The starting design was an 81-residue helical minibinder that sat with its first two helices against the target, a nuclear transport factor 2 family protein from the Bacteroidota/Chlorobiota group.

Target sequence: MQIDNLKIAQQYYEGWETSNKELLNVSPELKFTSPDGNFSGAKDFFDQCWQFSGVKFQNKIFLSGGENVCVKYNFPLPDGTAKPMVEWLTVKEGTITEIQVFYDKN

Starting design: MSEEQKEAIYEFALFVFRAYERGKKLYGLENINKNFARWALRRSEEAYESVKKEFPDDKEKLEFVRKKYEELKKDLEKVLQ

Co-folded model of the target and the binder:
Amino acid sequence: MQIDNLKIAQQYYEGWETSNKELLNVSPELKFTSPDGNFSGAKDFFDQCWQFSGVKFQNKIFLSGGENVCVKYNFPLPDGTAKPMVEWLTVKEGTITEIQVFYDKN
Amino acid sequence: MSEEQKEAIYEFALFVFRAYERGKKLYGLENINKNFARWALRRSEEAYESVKKEFPDDKEKLEFVRKKYEELKKDLEKVLQ
Repeated sequence: MQIDNLKIAQQYYEGWETSNKELLNVSPELKFTSPDGNFSGAKDFFDQCWQFSGVKFQNKIFLSGGENVCVKYNFPLPDGTAKPMVEWLTVKEGTITEIQVFYDKN
Repeated sequence: MSEEQKEAIYEFALFVFRAYERGKKLYGLENINKNFARWALRRSEEAYESVKKEFPDDKEKLEFVRKKYEELKKDLEKVLQ
């Protein structure tokens, strides 16, 4: 059996962009952390975030190795600029178990 | 400010209103997450102010955003009371 963690991560962002929750292979026990808030469990994550589905992630760059996939993209701000975002995904047995989001809160 | 940056301001406003409308559709106004509601109220106000500043003569953009912001504000102020 071959598990492609890069493909799992790519499908995760495609699921967001196409509003297709089935493409988001996240653990029910997902741990999500970010500068603005943390979520424990996939239910909490979706309850707080799924309304953003259909969003477009600009200029995605993926780097993968082992259980880890790091994704960099740009996110627009109210003033018309964009800030870089980095997300560190931990993928175990085809399932995303942890997401750490990094950005400057300014 | 570049034209690209001005368009990004308008696109951000649309993003906020789209997220709000989706949140209403998915959960109903009575069940919308309060942290999300506070975010949407704050960001929609910021977006409306930015659009007014950068598109002062574009009556169509101004009217569209004003209507969306006022509807959003009316809904969410009741939810957050």

All structures and binding effects described here were computed, and none was measured experimentally.

The binder covered two patches. At one, binder Q5, I9, F12 and R43 lay along the target's P76 to G80 stretch. At the other, binder F15, A19, F36 and W39 surrounded target F52, while binder R22, L26 and Y27 met neighboring residues, including target D47, Q51 and S53. Each candidate was made from the working design, the best up to that point, and compared with it. Replacement positions refer to the binder.

The first candidate combined I to K at position 9 with L to M at position 26. In helix 1, I9 had rested on target D79 and G80, and L26 on target Q51. Our calculations indicated that the pair strongly disfavored complex formation, and it was dropped. No reliable binding pose emerged, and the effects of the two replacements could not be separated.

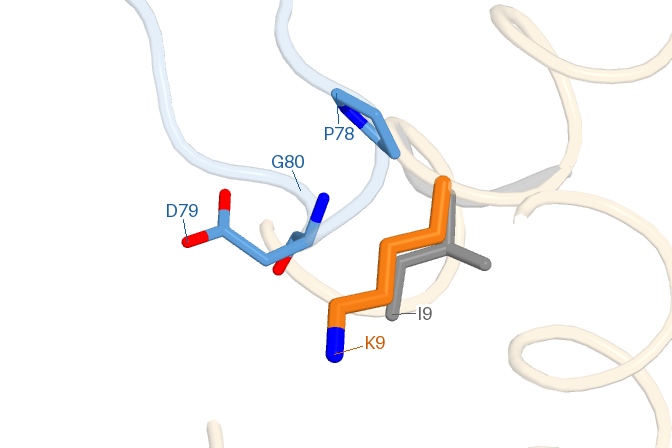
I to K at position 9, laid onto the earlier pose near target P78, D79 and G80, with the old side chain gray, the new one orange and target residues blue. In every panel, a dashed line is a polar contact in that particular model; the text goes by what most predictions agree on, which may be fewer bonds.

Next came F to A at position 12 with E to H at position 46. F12 had covered target P76, L77 and P78, whereas E46 in helix 2 only grazed P78. Upon these replacements, the complex was predicted to form far less readily. The binder could not be placed with confidence. Losing the large nonpolar ring was a plausible cause, although it was not tested alone here.

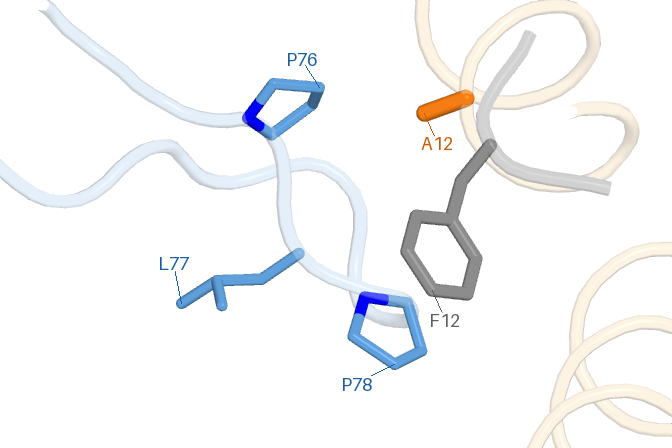
F to A at position 12, laid onto the earlier pose beside target P76, L77 and P78.

F to M at position 36 altered a helix 2 residue that lay against target Q51 and F52. Predicted affinity was compromised, and the working design stayed unchanged. The pose became uncertain, perhaps because flexible methionine could not supply the flat surface of an aromatic ring.

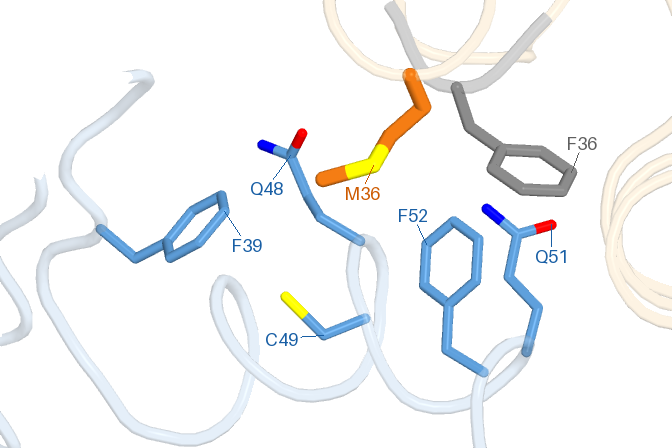
F to M at position 36, with target F39, Q48, C49, Q51 and F52.

F to Y at position 15 was paired with D to E at position 75. F15 had touched target F52, V55 and F75, while D75 in helix 3 had no steady target contact. There was reason to expect much stronger binding, and this candidate became the working design. Y15 hydrogen-bonded to the backbone of target F52 and lay against F52, G54 and V55, while E75 remained unengaged. Binder R22 exchanged its earlier contacts for hydrogen bonds to target S19 and the S53 backbone. Binder Y27 gained contact with target Q51, and binder A19 left target F52. Tyrosine, which adds a hydroxyl while keeping the ring, was the likelier contributor, but neither replacement was isolated.

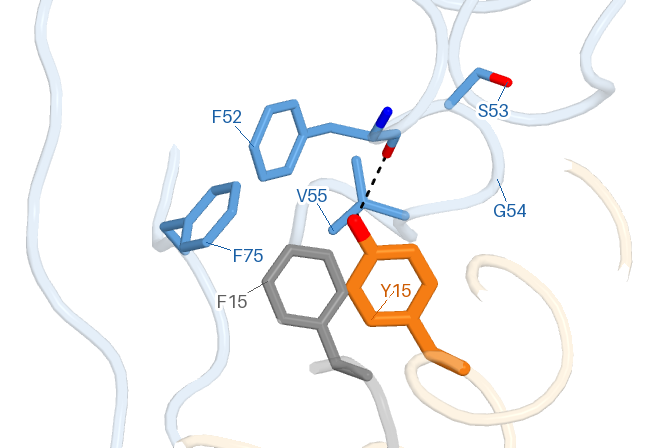
F to Y at position 15, with target F52, S53, G54, V55 and F75.

L to Q at position 26 changed a residue that by then only brushed target W50. The modelling suggested better binding, and the replacement was carried forward. Q26 made no steady target contact, but binder R22 regained a hydrogen bond to target S53. A polar side chain may have suited this marginal position, with any benefit arising indirectly.

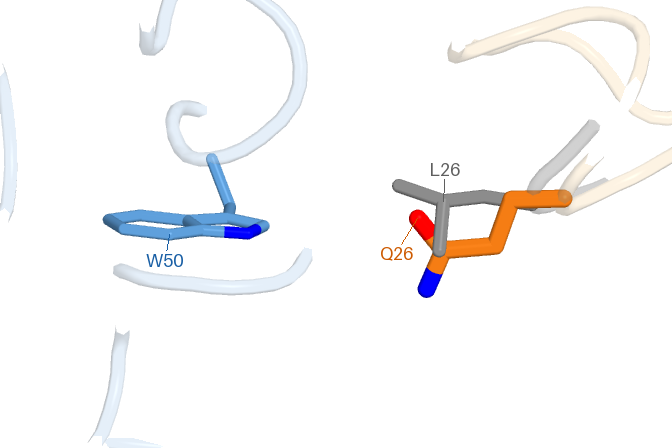
L to Q at position 26, with target W50.

F to S at position 36 removed the ring resting on target Q51 and F52. Our calculations indicated that this strongly disfavored complex formation, so F36 was retained. No dependable pose was found. As with methionine, lost aromatic packing probably mattered, and small, polar serine would fill little of the vacated space.

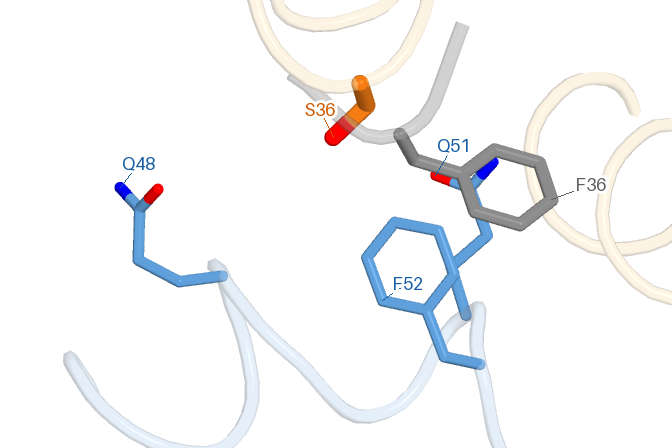
F to S at position 36, with target Q48, Q51 and F52.

Another candidate carried I to A at position 32 and R to K at position 43. I32, in the loop between the first two helices, had lightly touched target Q51, and R43 had lain against target P78. Upon these replacements, the modelled complex formed far less readily, and neither was kept. A32 had no steady contact, and K43 only skimmed P78. Lysine lacks the flat guanidinium group that can cover a proline ring, though shortening residue 32 may also have contributed.

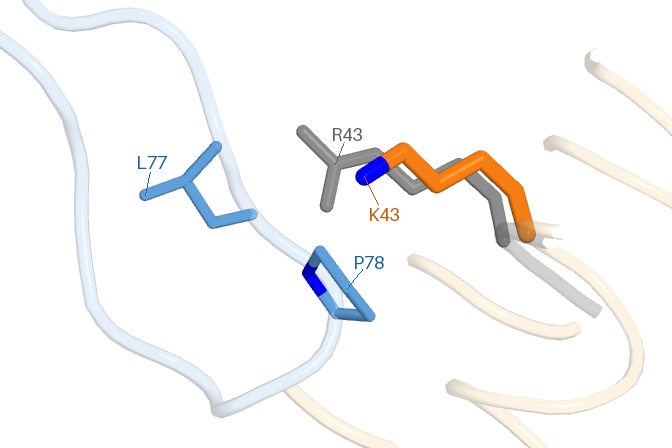
R to K at position 43, with target L77 and P78.

N to S at position 33 shortened a loop residue that hydrogen-bonded to target Q48. Affinity was predicted to be compromised, and the candidate was set aside. S33 lost that bond and made only faint contact with target Q51, suggesting that serine was too short to reach a partner.

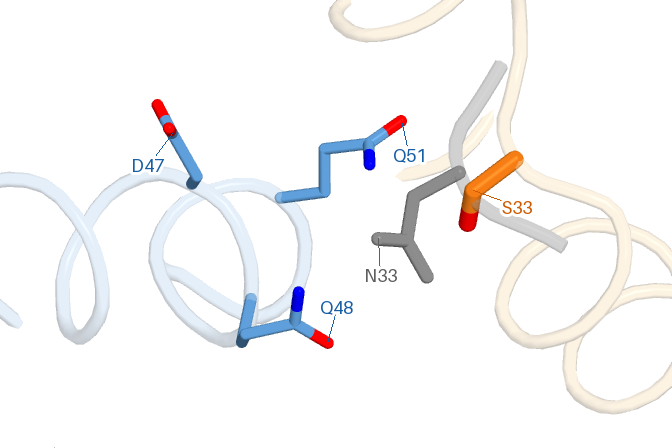
N to S at position 33, with target D47, Q48 and Q51.

F to Y at position 12 was combined with F to R at position 36, altering the rings on target P76 to P78 and on target Q51 and F52, respectively. Binding was expected to be much weaker, and both phenylalanines stayed. The pose could not be resolved. Added polarity at either largely nonpolar contact could have been responsible.

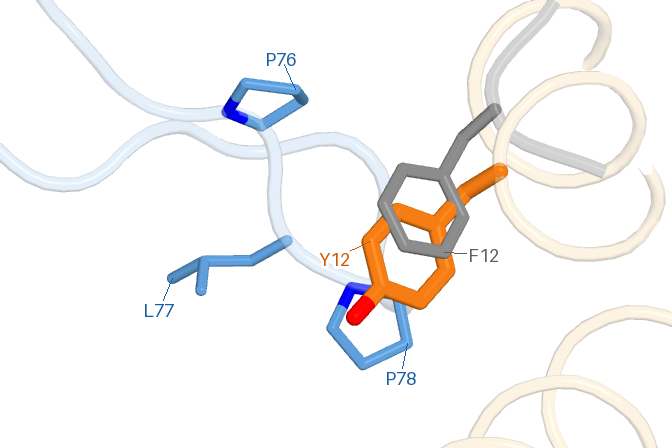
F to Y at position 12, with target P76, L77 and P78.

G to S at position 23 added a side chain to helix 1 where there had been no steady target contact. The calculations suggested better binding, and this became the working design. S23 nestled against target Q51 and hydrogen-bonded to it. The backbone of binder N33 also bonded to Q51, and binder A8 met target G80. The small hydroxyl group probably gave the glutamine's amide a partner without crowding it.

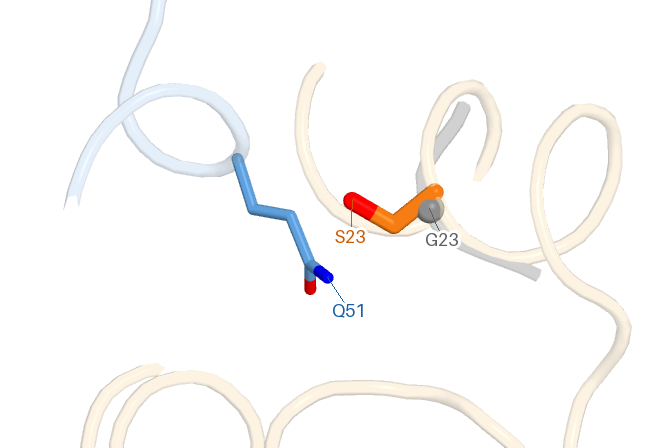
G to S at position 23, with target Q51.

S to F at position 50 replaced a helix 2 residue that hydrogen-bonded to the backbone of target P78. Our calculations indicated that this strongly disfavored complex formation, and it was not adopted. The binder had no trustworthy placement. Phenylalanine could not make the side-chain bond, but without a pose the cause remained uncertain.

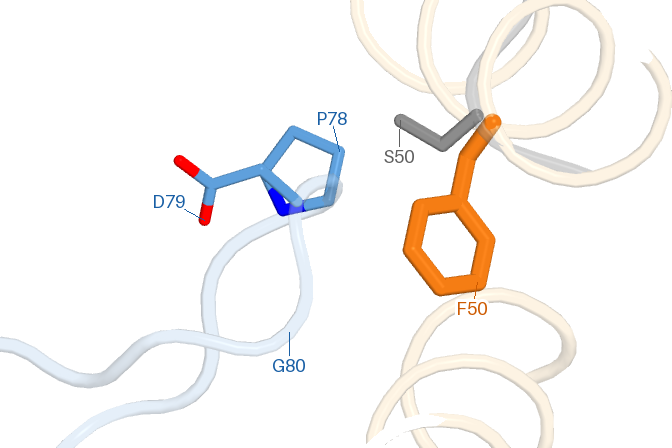
S to F at position 50, laid onto the earlier pose near target P78, D79 and G80.

I to N at position 9 was then paired with S to R at position 50. I9 had touched target D79, and S50 had bonded to the target P78 backbone. Upon these replacements, the complex was predicted to form far less readily, and the pair was dropped. N9 hydrogen-bonded to the target G80 backbone, while R50 kept the P78 bond and lay against P78 and D79. However, binder A8 lost contact with G80 and binder E46 with P78. The new polar contacts may not have repaid the lost packing.

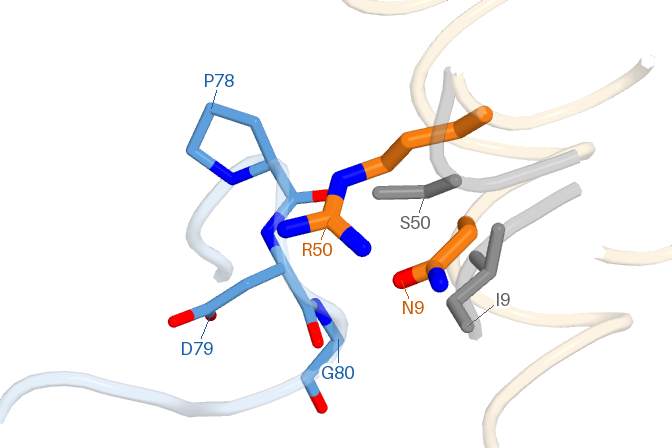
I to N at position 9 and S to R at position 50, with target P78, D79 and G80.

F to L at position 12, made alone, changed the side chain spanning target P76, L77 and P78. Predicted affinity was severely compromised, and F12 remained. No convincing pose was obtained. Since leucine is also nonpolar, the site apparently required phenylalanine's size and flat shape as well.

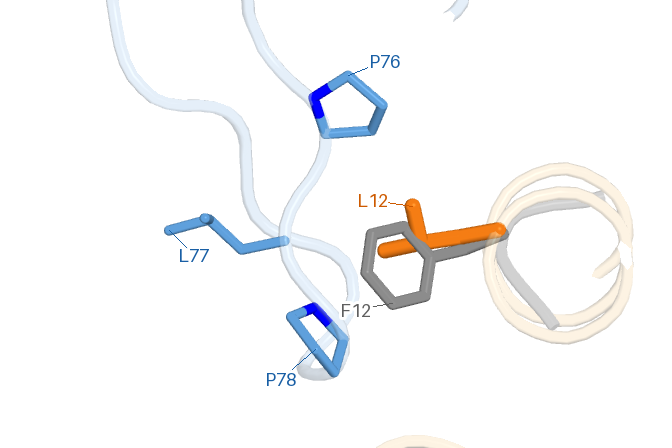
F to L at position 12, with target P76, L77 and P78.

A to Y at position 8 came with I to L at position 9. These residues had contacted target G80 and D79, respectively. There was reason to expect weaker binding, and the working design stood. L9 still touched D79, but Y8 lay against target Q58 instead of G80. Tyrosine may have been too bulky for the close approach to glycine, although the leucine's share was unknown.

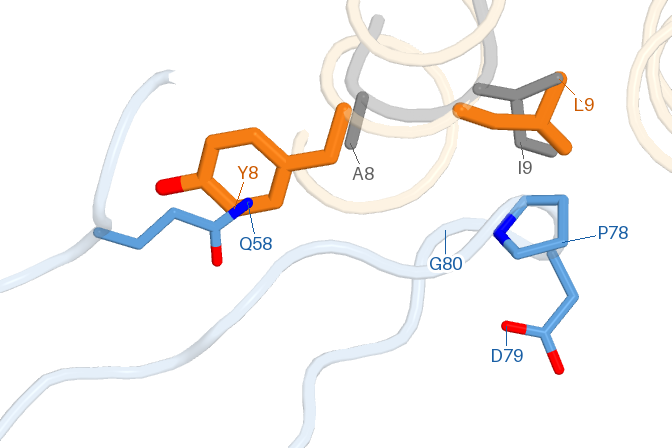
A to Y at position 8 and I to L at position 9, with target Q58, P78, D79 and G80.

N to R at position 33 changed the loop residue whose backbone now bonded to target Q51. The modelling suggested essentially unchanged binding, so N33 was kept. R33 reached target D47, lying against it and bonding to its backbone, while binder A8 lost contact with target G80. The gains and losses may have balanced.

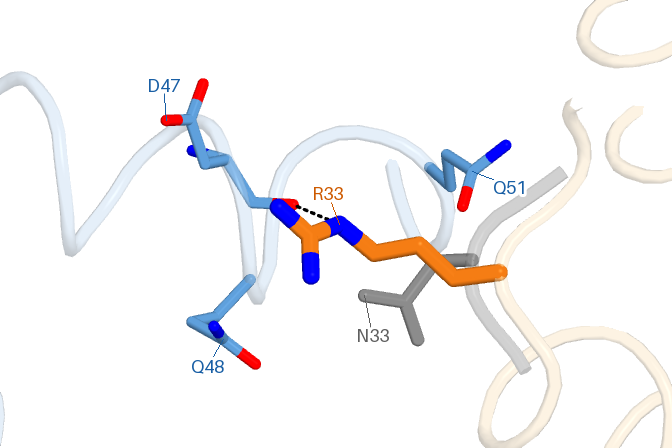
N to R at position 33, with target D47, Q48 and Q51.

E to M at position 46 altered a side chain that by then rested on target P78. Our calculations indicated that this was roughly neutral toward complex formation, and it was not carried forward. M46 made the same contact, suggesting that it depended more on side-chain length than on charge.

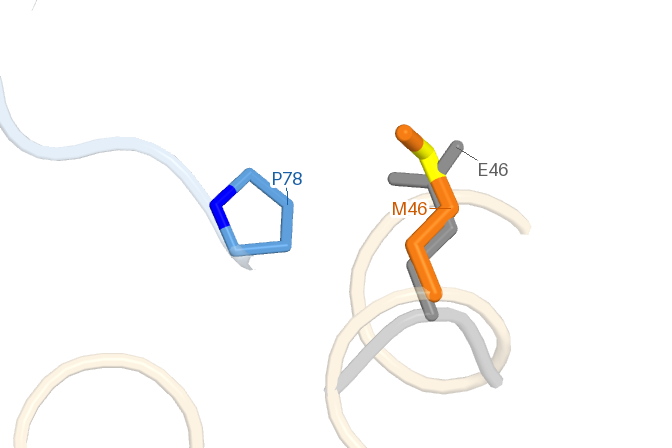
E to M at position 46, with target P78.

S to N at position 23 was combined with S to F at position 50. The serines had bonded to target Q51 and the target P78 backbone, respectively. Upon these replacements, the modelled complex formed about as readily, and the working design was retained. N23 touched Q51 and bonded to its backbone, while F50 had no steady contact. Binder N33 traded its backbone bond to Q51 for packing, binder Y27 left Q51, and binder E46 left P78. These contacts did not explain why F50 was tolerated here but not alone, and the serine's bond to P78 could not be considered essential.

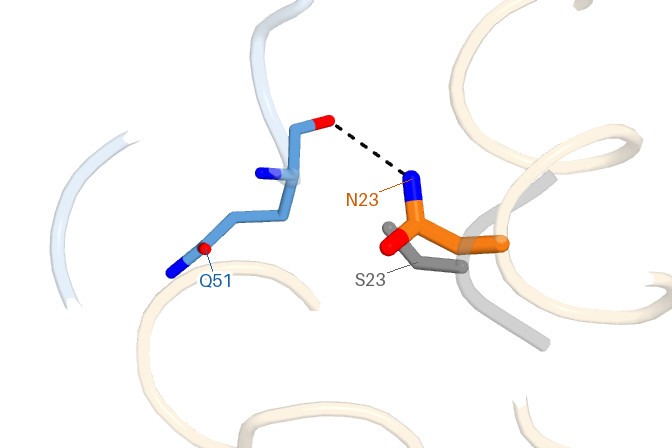
S to N at position 23, with target Q51.

F to W at position 12 was paired with F to L at position 36, enlarging the ring on target P76 to P78 and removing the one on target Q51 and F52. Computed affinity was severely compromised, and neither replacement was kept. The pose was again unreliable, consistent with the other replacements at both positions, though either could have sufficed.

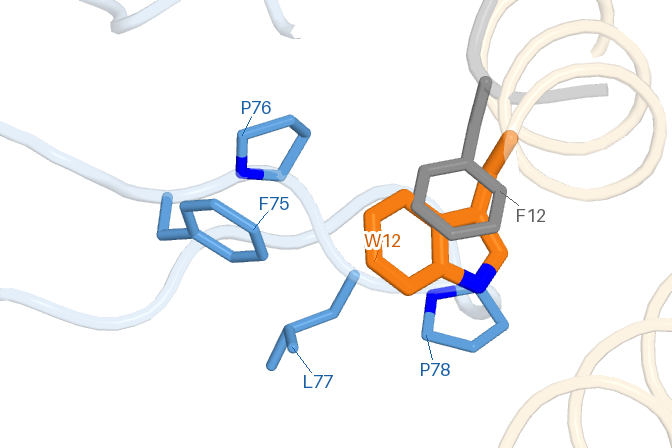
F to W at position 12, with target F75, P76, L77 and P78.

The best design overall carried F to Y at position 15, G to S at position 23, L to Q at position 26 and D to E at position 75. It was predicted to bind far better than the starting design, with a confidently modelled interface.

Final design: MSEEQKEAIYEFALYVFRAYERSKKQYGLENINKNFARWALRRSEEAYESVKKEFPDDKEKLEFVRKKYEELKKELEKVLQ

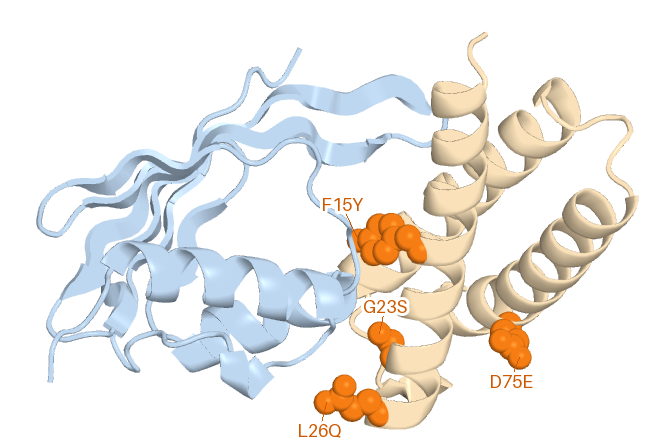
The whole final complex, with the target pale blue, the binder pale orange and side chains that differ from the start as orange spheres.

Taken together, the predictions favored a binder anchored by phenylalanine at position 12, over target P76 to P78, and at position 36, against target Q51 and F52. Around these anchors they favored polar groups able to reach a partner: binder Y15 to the target F52 backbone, R22 to target S19 and S53, and a small hydrogen-bonding side chain at position 23 to target Q51. Binder Y27 and W39 added aromatic contacts but were never varied. Glutamine was preferred to leucine at position 26, while position 33 accepted asparagine or arginine and position 46 glutamate or methionine. Evidence from paired replacements supported keeping binder A8, I9, I32 and R43, and serine was the safest choice at position 50. The predictions argued most clearly against replacing either anchoring phenylalanine, and also against serine at position 33 and, more tentatively, added bulk beside target G80.